The nanobody covered a mostly helical face of its target, a pectinesterase inhibitor domain-containing protein from the 50 kb inversion clade of legumes. On that face, a nonpolar patch of alanine, valine and methionine lay among charged side chains and beside a tryptophan. Every structure here, like every gain, loss or lack of change, was estimated by computation rather than measured.

The target sequence was: MEHSTKLFWALVLCVAVMAHQTTALEILKGTNPLIGEVTLRGKSLIDKVCTLSPSRDICVQVLSSDPVKSPNANLKDLAIISLRFAATNASDILTDAKILIDDDNLDPDVQQGLADCKENILDAESQLEDTIAALMVDSEVDAQLWLKAALAAIDTCDASIPGDDDVLSVKSAIFRKLCNIATAVNKLLVNPTKL

The starting nanobody was: EVQLVESGGGLVQAGGSLRLFCAASGFTGHAGDMAWLRQAPGKRREWVAYISSGFNRLYADSVRDRFTISRDNAKNTVSLQMNSLKPEDTAIYFCAADFRLFFEDTRSAQEPTHWGQGTQVTVSS

Modelled complex:
């Protein structure tokens, strides 16, 4: 127990030292014209973005989720990371919907609602893929539009299932949080002065 | 087997227009996301226009506002209207199906699953 506590505080100090060195380098680059312009990247950028985004704890987890890209990510990288995370979530919802539709004991109105919801989840997943494609070619306005379309599709899915049904509602609520994080990052891409 | 056939290429003066067509066959339904790419002499192939199965459209900056991509899912066709053509638009134009502009792994490029043989567009001064 005490050895783990000492190791924890040693790791905290190492992280604090590394963060201090990163901040000092950023200040030096900004004050010395020969070094060039310094921009936020990686952990420092994730922390700043998630202060400005909804659901800060989920935001940090999502934006830190790519072990290759997250450590040195710029805003565009973070937008793509958040969208891929949301697309995986949409795929999980789609899988659940497909399983539920195959239940022969379903009320016909519920089965039709699930079929309609499935089509909307497919649309949401496709809109997220198109949003990523838009960002890859620097079309941030299209990205904002199609991300909103993905949100609208999940809302339509929820509305199509009759009754007070929690079958998919927890996952769709998580999906909305992920899309709202992606929306916040994408807005910063369009107007980076708000960092 | 899946086949993509481009047509409509030719010689045109600068400022002119052409319409390219691509007929897709061999799919069990309609093709997924579709694109036009081009390859100029001595250059790498570059994407030009993209259209998703849901009719979302993207264009390369060099052709934005001059080119328009359209698709007809019932006929499995895609077209490219090219207006205000410039000599720099001279290239072989390829139709691609199941094209993914989005890369699932940002460390690697992803090429389309299916390509046509191409149609030559030549824009003279």
């Amino acid at each position: 127990m005490e050895h783990s506590t000492k190791l924890f505080w040693a790791l905290v100090l190492c992280v604090a030292v590394m963060a201090h060195q990163t901040t000092a380098l950023e200040i030096l680059k900004g004050t010395n014209p020969l070094i060039g312009e310094v921009t936020l990247r990686g952990k420092s950028l994730i922390d700043k973005v998630c202060t400005l985004s909804p659901s800060r704890d989920i935001c940090v987890q999502v934006l830190s989720s790519d072990p290759v890209k997250s450590p040195n990510a710029n805003l565009k990288d973070l937008a793509i990371i958040s969208l891929r995370f949301a697309a995986t979530n949409a795929s999980d919802i789609l899988t659940d919907a497909k399983i539920l539709i195959d239940d022969d004991n379903l009320d016909p109105d519920v089965q039709q609602g699930l079929a309609d919801c499935k089509e909307n989840i497919l649309d949401a997943e496709s809109q997220l893929e198109d949003t990523i494609a838009a960002l890859m070619v620097d079309s941030e306005v299209d990205a904002q539009l199609w991300l909103k379309a993905a949100l609208a599709a999940i809302d339509t899915c929820d509305a199509s299932i009759p009754g007070d049904d929690d079958v998919l509602s927890v996952k769709s609520a998580i999906f909305r949080k992920l899309c709202n994080i992606a929306t916040a990052v994408n807005k910063l891409l369009v107007n980076p002065t708000k960092l | 087997e899946v086949q993509l056939v481009e047509s409509g290429g030719g010689l045109v003066q600068a400022g002119g227009s052409l319409r390219l067509f691509c007929a897709a066959s061999g799919f069990t339904g309609h093709a997924g996301d579709m694109a036009w790419l081009r390859q100029a002499p001595g250059k790498r192939r570059e994407w030009v226009a993209y259209i998703s199965s849901g009719f979302n459209r993207l264009y390369a900056d060099s052709v934005r506002d001059r080119f328009t991509i359209s698709r007809d899912n019932a006929k499995n066709t895609v077209s490219l209207q090219m207006n205000s053509l410039k000599p720099e638009d001279t290239a072989i134009y390829f139709c691609a199906a199941d094209f993914r502009l989005f890369f699932e792994d940002t460390r690697s490029a992803q090429e389309p699953t299916h390509w046509g043989q191409g149609t030559q567009v030549t824009v003279s001064s």

Residues were numbered sequentially along each chain, not by an antibody scheme. At the start, the binder's CDR2 residues Tyr50, Ser52 and Asn56 hydrogen-bonded to target Asp130, with Asp33 of CDR1 nearby. Binder Trp47 in the framework, Leu58 in CDR2, and Leu101, Phe102 and Phe103 in CDR3 covered the nonpolar patch around target Ala133, Met136 and Val137. Each mutant was made from the best design so far, the incumbent, and compared with it.

The first mutant combined Arg57 to Thr in CDR2 with Glu104 to Gln in CDR3, and was expected to be a stronger binder. Position 57 only grazed target Asp142 and Trp146 with either side chain. Glu104 had made no lasting contact, whereas Gln104 formed a backbone hydrogen bond to target Arg84. A backbone bond suggested a better-seated loop, but neither mutation was tried alone, so neither could take the credit. Both were carried forward.

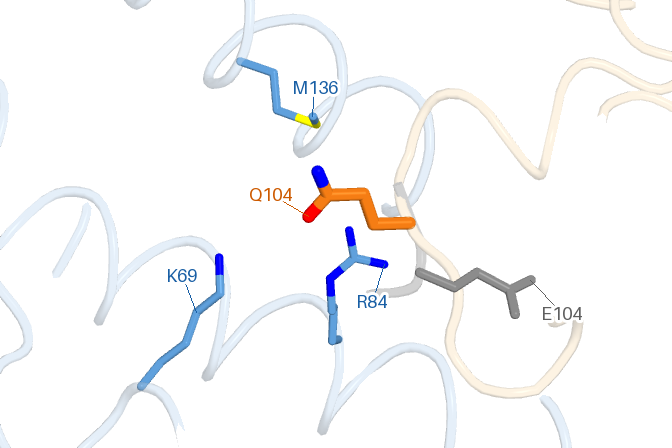
Glu104 to Gln near target Lys69, Arg84 and Met136, with the old side chain gray, the new one orange and target residues blue. The close-ups each come from a single predicted structure, whose polar contacts are dashed; the text follows the consensus of the predictions, so the two can differ.

Asn56 to His, in CDR2, gave a large predicted loss. Asn56 had hydrogen-bonded to target Gln127, Asp130 and Trp146 while resting against the latter two. The mutant could not be placed reliably on the target. A compact amide can both donate and accept hydrogen bonds, and the larger ring probably could not reproduce that geometry.

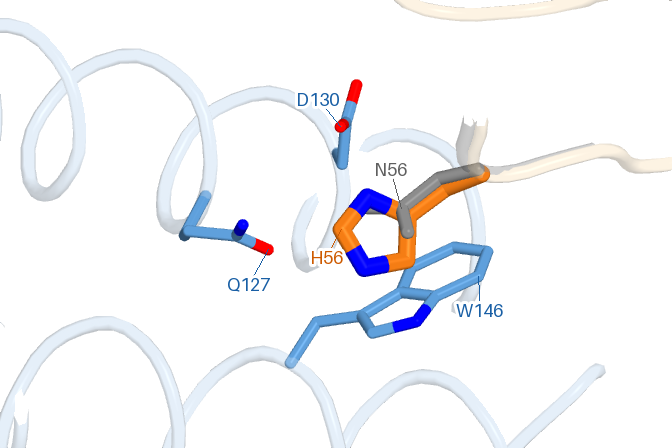
Asn56 to His, laid onto the incumbent's pose, with target Gln127, Asp130 and Trp146.

Leu58 to Asp, also in CDR2, was strongly disfavored by the calculation. The leucine had nestled against target Ala133, Ala134, Val137 and Trp146, and no dependable complex emerged with aspartate. The likely cost was putting a carboxylate, which needs water or polar partners, against a nonpolar surface close to the target's acidic Asp142.

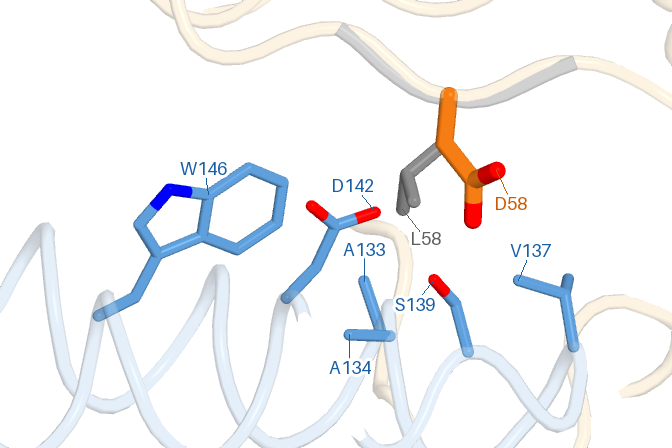
Leu58 to Asp, laid onto the incumbent's pose, with target Ala133, Ala134, Val137, Asp142 and Trp146.

With Asn56 to Ile, the nanobody was expected to be a much weaker binder. Its position on the target became uncertain. Isoleucine could offer packing but none of the amide's hydrogen bonds. Together with the histidine result, this suggested that the site needed both the shape and the polarity of asparagine.

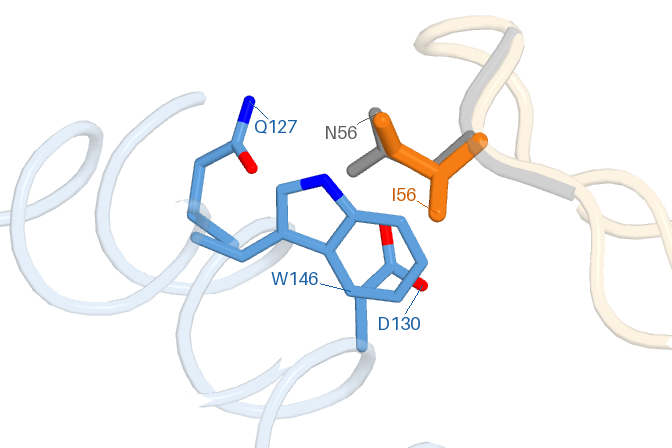
Asn56 to Ile, superimposed on the incumbent's pose, with target Gln127, Asp130 and Trp146.

Gln104 to Pro and Asp105 to Ser, made together in CDR3, produced a large predicted loss. Gln104 had supplied a backbone hydrogen bond to target Arg84, which binder Asp105 only brushed, and the mutant yielded no trustworthy arrangement. Proline restricts the backbone and lacks an amide hydrogen, so it may have distorted the loop, although removal of the neighboring charge could also have mattered.

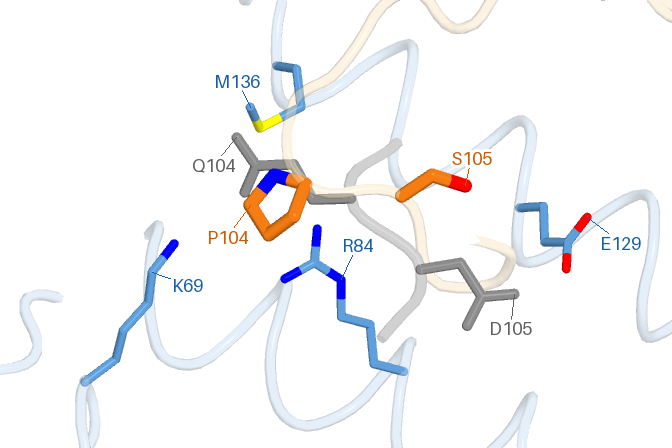
Gln104 to Pro and Asp105 to Ser, with target Lys69, Arg84, Glu129 and Met136.

Pairing Asn56 to Ile with Phe103 to Tyr in CDR3 was heavily disfavored by the calculation. In the incumbent, Phe103 lay against target Ala133 and made a backbone hydrogen bond to Arg84. The new complex was too uncertain to show what tyrosine did. Because the mutation at 56 had been very costly alone, this result said little about the added hydroxyl.

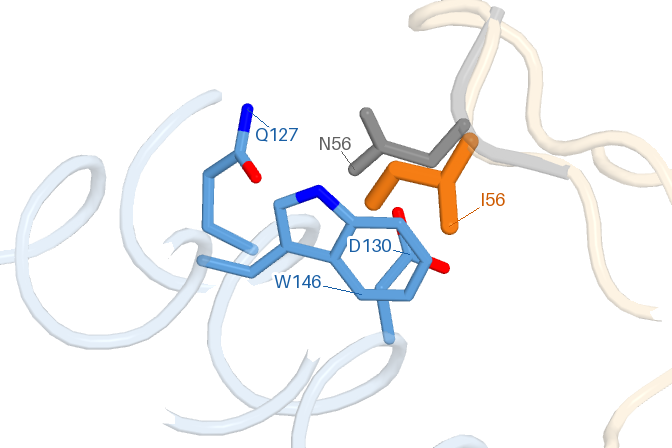
Asn56 to Ile from this double mutant, laid onto the incumbent's pose, with target Gln127, Asp130 and Trp146.

A mutant carrying Asn56 to Ile and Leu58 to Asp was expected to be a far weaker binder. It put a nonpolar side chain where hydrogen bonds to target Asp130 had been, and a charge where leucine had covered the nonpolar patch. As with each mutation alone, no convincing binding position was found.

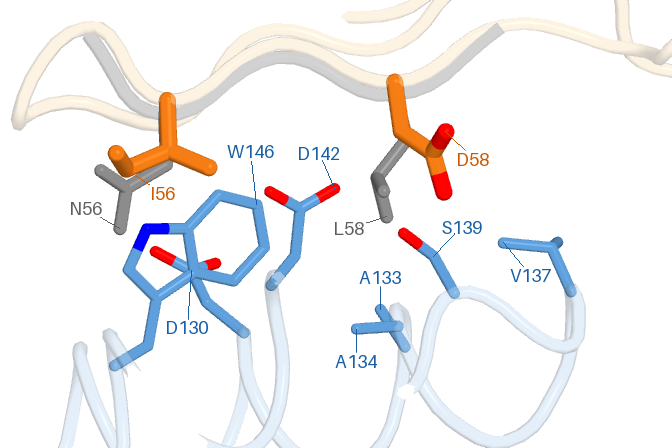
Asn56 to Ile and Leu58 to Asp, laid onto the incumbent's pose, with target Asp130, Ala133, Val137, Asp142 and Trp146.

Asn56 to Ile with Arg107 to Asp in CDR3 also brought a large predicted loss. Arg107 had no persistent contact with the target, and the mutant's placement was unresolved. Losing the hydrogen bonds of binder Asn56 was probably explanation enough. The charge reversal did not compensate, and its own effect remained unknown.

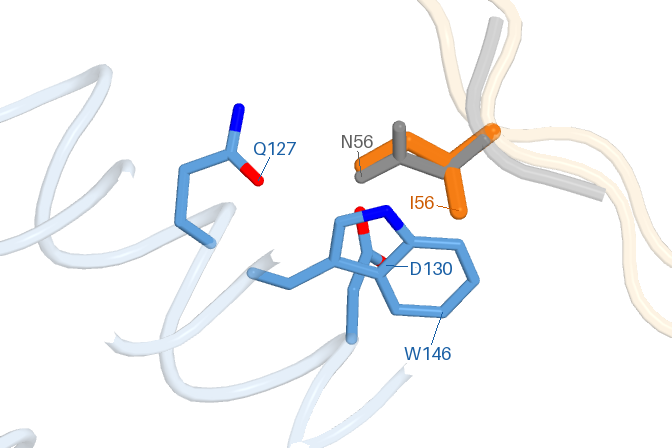
Asn56 to Ile from this pair of mutations, superimposed on the incumbent's pose, with target Gln127, Asp130 and Trp146.

Ser52 to Ile, in CDR2, was sharply disfavored by the calculation. Serine had hydrogen-bonded to target Asp130, a natural role for a small hydroxyl group beside a carboxylate. With isoleucine, the complex could not be modelled with confidence. The missing bond, crowding by the branched side chain, or both may have been responsible.

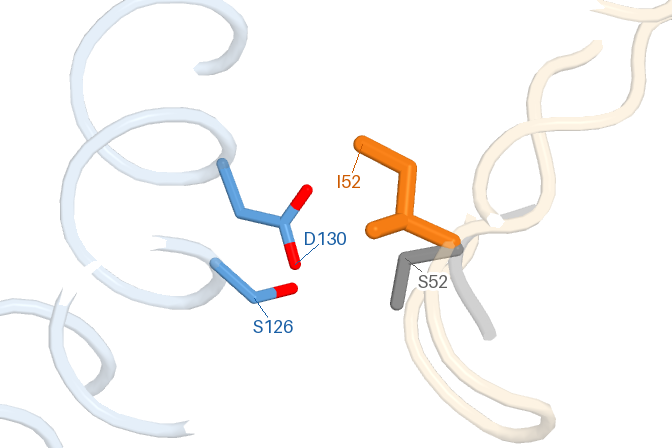
Ser52 to Ile, laid onto the incumbent's pose, with target Ser126 and Asp130.

Leu101 to Phe, in CDR3, gave a predicted gain. Although Leu101 had touched target Ala133 in the starting design, it held no stable contact in the incumbent. Phenylalanine reached across target Ala133, Met136 and Val137, its broad ring apparently suiting this nonpolar surface. The nanobody also shifted, bringing its Tyr50 against target Ala133 and its Phe103 against target Lys69 and Ile80, so the benefit may have been spread across the interface. This mutant became the incumbent.

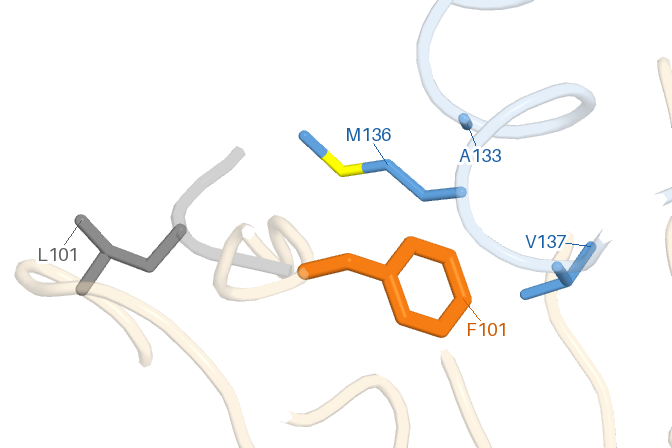
Leu101 to Phe, with the previous binder laid onto the new pose, beside target Ala133, Met136 and Val137.

With Asp33 to Ser, in CDR1, the design was expected to be a stronger binder. Asp33 had held a negative charge close to target Asp130. Serine scarcely touched that residue, while binder Tyr50 now packed against it. The improvement therefore seemed to come from relieving repulsion next to the CDR2 hydrogen bonds, more than from any contact by serine itself. The mutation was kept.

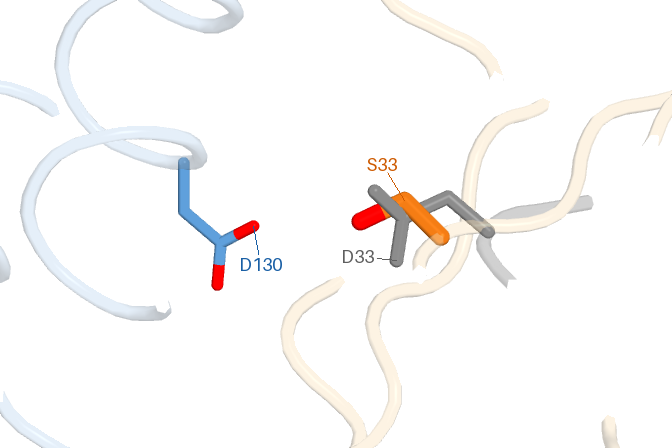
Asp33 to Ser, beside target Asp130.

Phe103 to Pro and Gln110 to Val, both in CDR3, led to a predicted loss. By this stage Phe103 rested on target Lys69, Ile80 and Met136, and binder Gln110 hydrogen-bonded to target Arg84. Proline packed against Arg84 instead of the aromatic ring's partners, and valine made no sustained contact. Either the lost packing or the lost bond could have accounted for the decline.

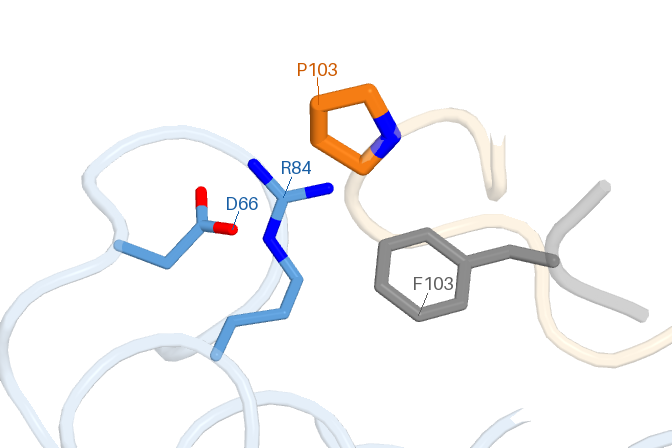
Phe103 to Pro, with the incumbent laid onto the new pose, beside target Asp66 and Arg84.

Ser33 to Asn combined with Leu58 to Ile was strongly disfavored by the calculation. Position 33 exchanged a marginal contact with target Asp130 for one with Glu129. Isoleucine at 58 still met target Ala133, Ala134 and Trp146 but no longer Val137 or Asp142, and binder Tyr50 stopped packing on target Asp130. Branching nearer the backbone may have spoiled the fit at 58, or the larger residue at 33 may have disturbed its neighbors; the two effects could not be separated.

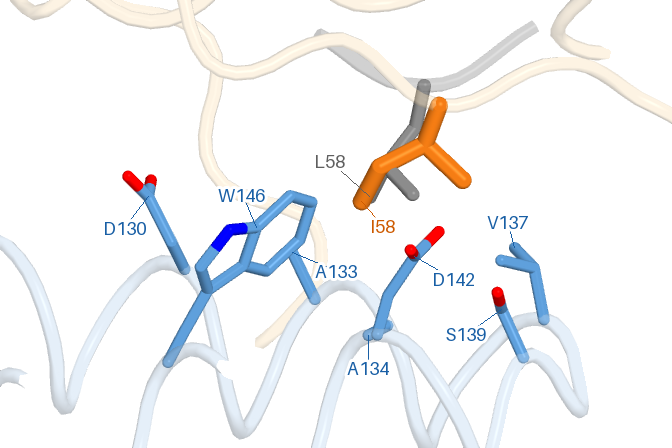
Leu58 to Ile, with target Asp130, Ala133, Ala134, Val137, Asp142 and Trp146.

Asn56 to Ile, now made in the incumbent carrying Phe101 and Ser33, again gave a large predicted loss. Asn56 had retained its hydrogen bonds to target Gln127, Asp130 and Trp146, and no reliable complex was obtained without it. The improvements elsewhere had evidently not made it dispensable.

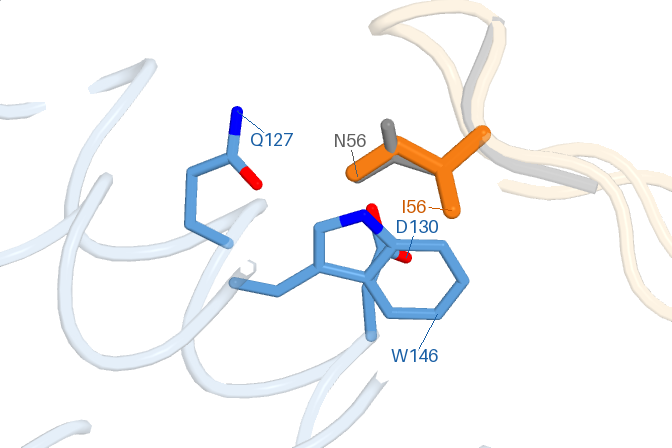
Asn56 to Ile, laid onto the updated incumbent's pose, with target Gln127, Asp130 and Trp146.

Gly29 to Phe, in CDR1, was expected to make a much weaker binder. Neither residue kept in contact with the target, yet the nanobody shifted on it. The contacts did not explain the result, though the loop may have needed a backbone shape that glycine adopts more easily.

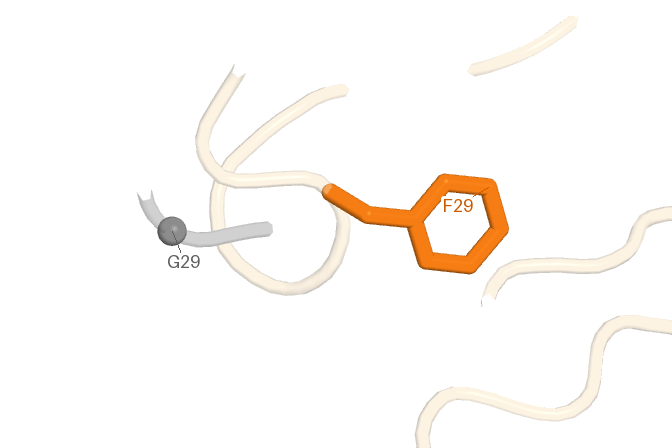
Gly29 to Phe, with the incumbent laid onto the new pose and no target residue close enough to draw.

The best design overall carried Asp33 to Ser, Arg57 to Thr, Leu101 to Phe and Glu104 to Gln. It was expected to be a far stronger binder than the start, and its interface was predicted with confidence.

Its sequence was: EVQLVESGGGLVQAGGSLRLFCAASGFTGHAGSMAWLRQAPGKRREWVAYISSGFNTLYADSVRDRFTISRDNAKNTVSLQMNSLKPEDTAIYFCAADFRFFFQDTRSAQEPTHWGQGTQVTVSS

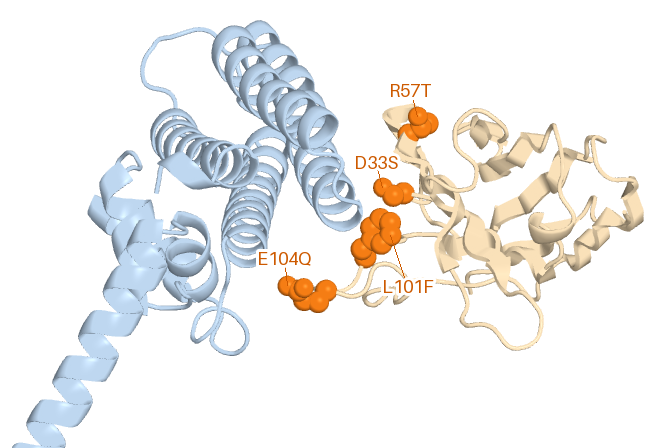
The whole final complex, with the target pale blue, the binder pale orange and side chains that differ from the start as orange spheres.

The predictions favored a binder that surrounded target Asp130 with uncharged hydrogen-bonding side chains: Tyr50, a small Ser52, and Asn56, which also reached target Gln127 and Trp146. Nearby, at binder position 33, they preferred a small neutral residue to an acid. Over the patch around target Ala133, Met136 and Val137, they favored nonpolar cover from leucine at 58 and phenylalanine at 101. Binder Trp47 and Phe103 extended that cover, and Gln110 bonded to target Arg84, although these three, like Tyr50, were never varied alone. The changes to avoid, by these estimates, were bulkier or nonpolar replacements at binder positions 52 and 56, negative charge at 33 or 58, and a large ring in place of Gly29. Proline at 103 or 104 and isoleucine at 58 also warranted caution, but appeared only in double mutants.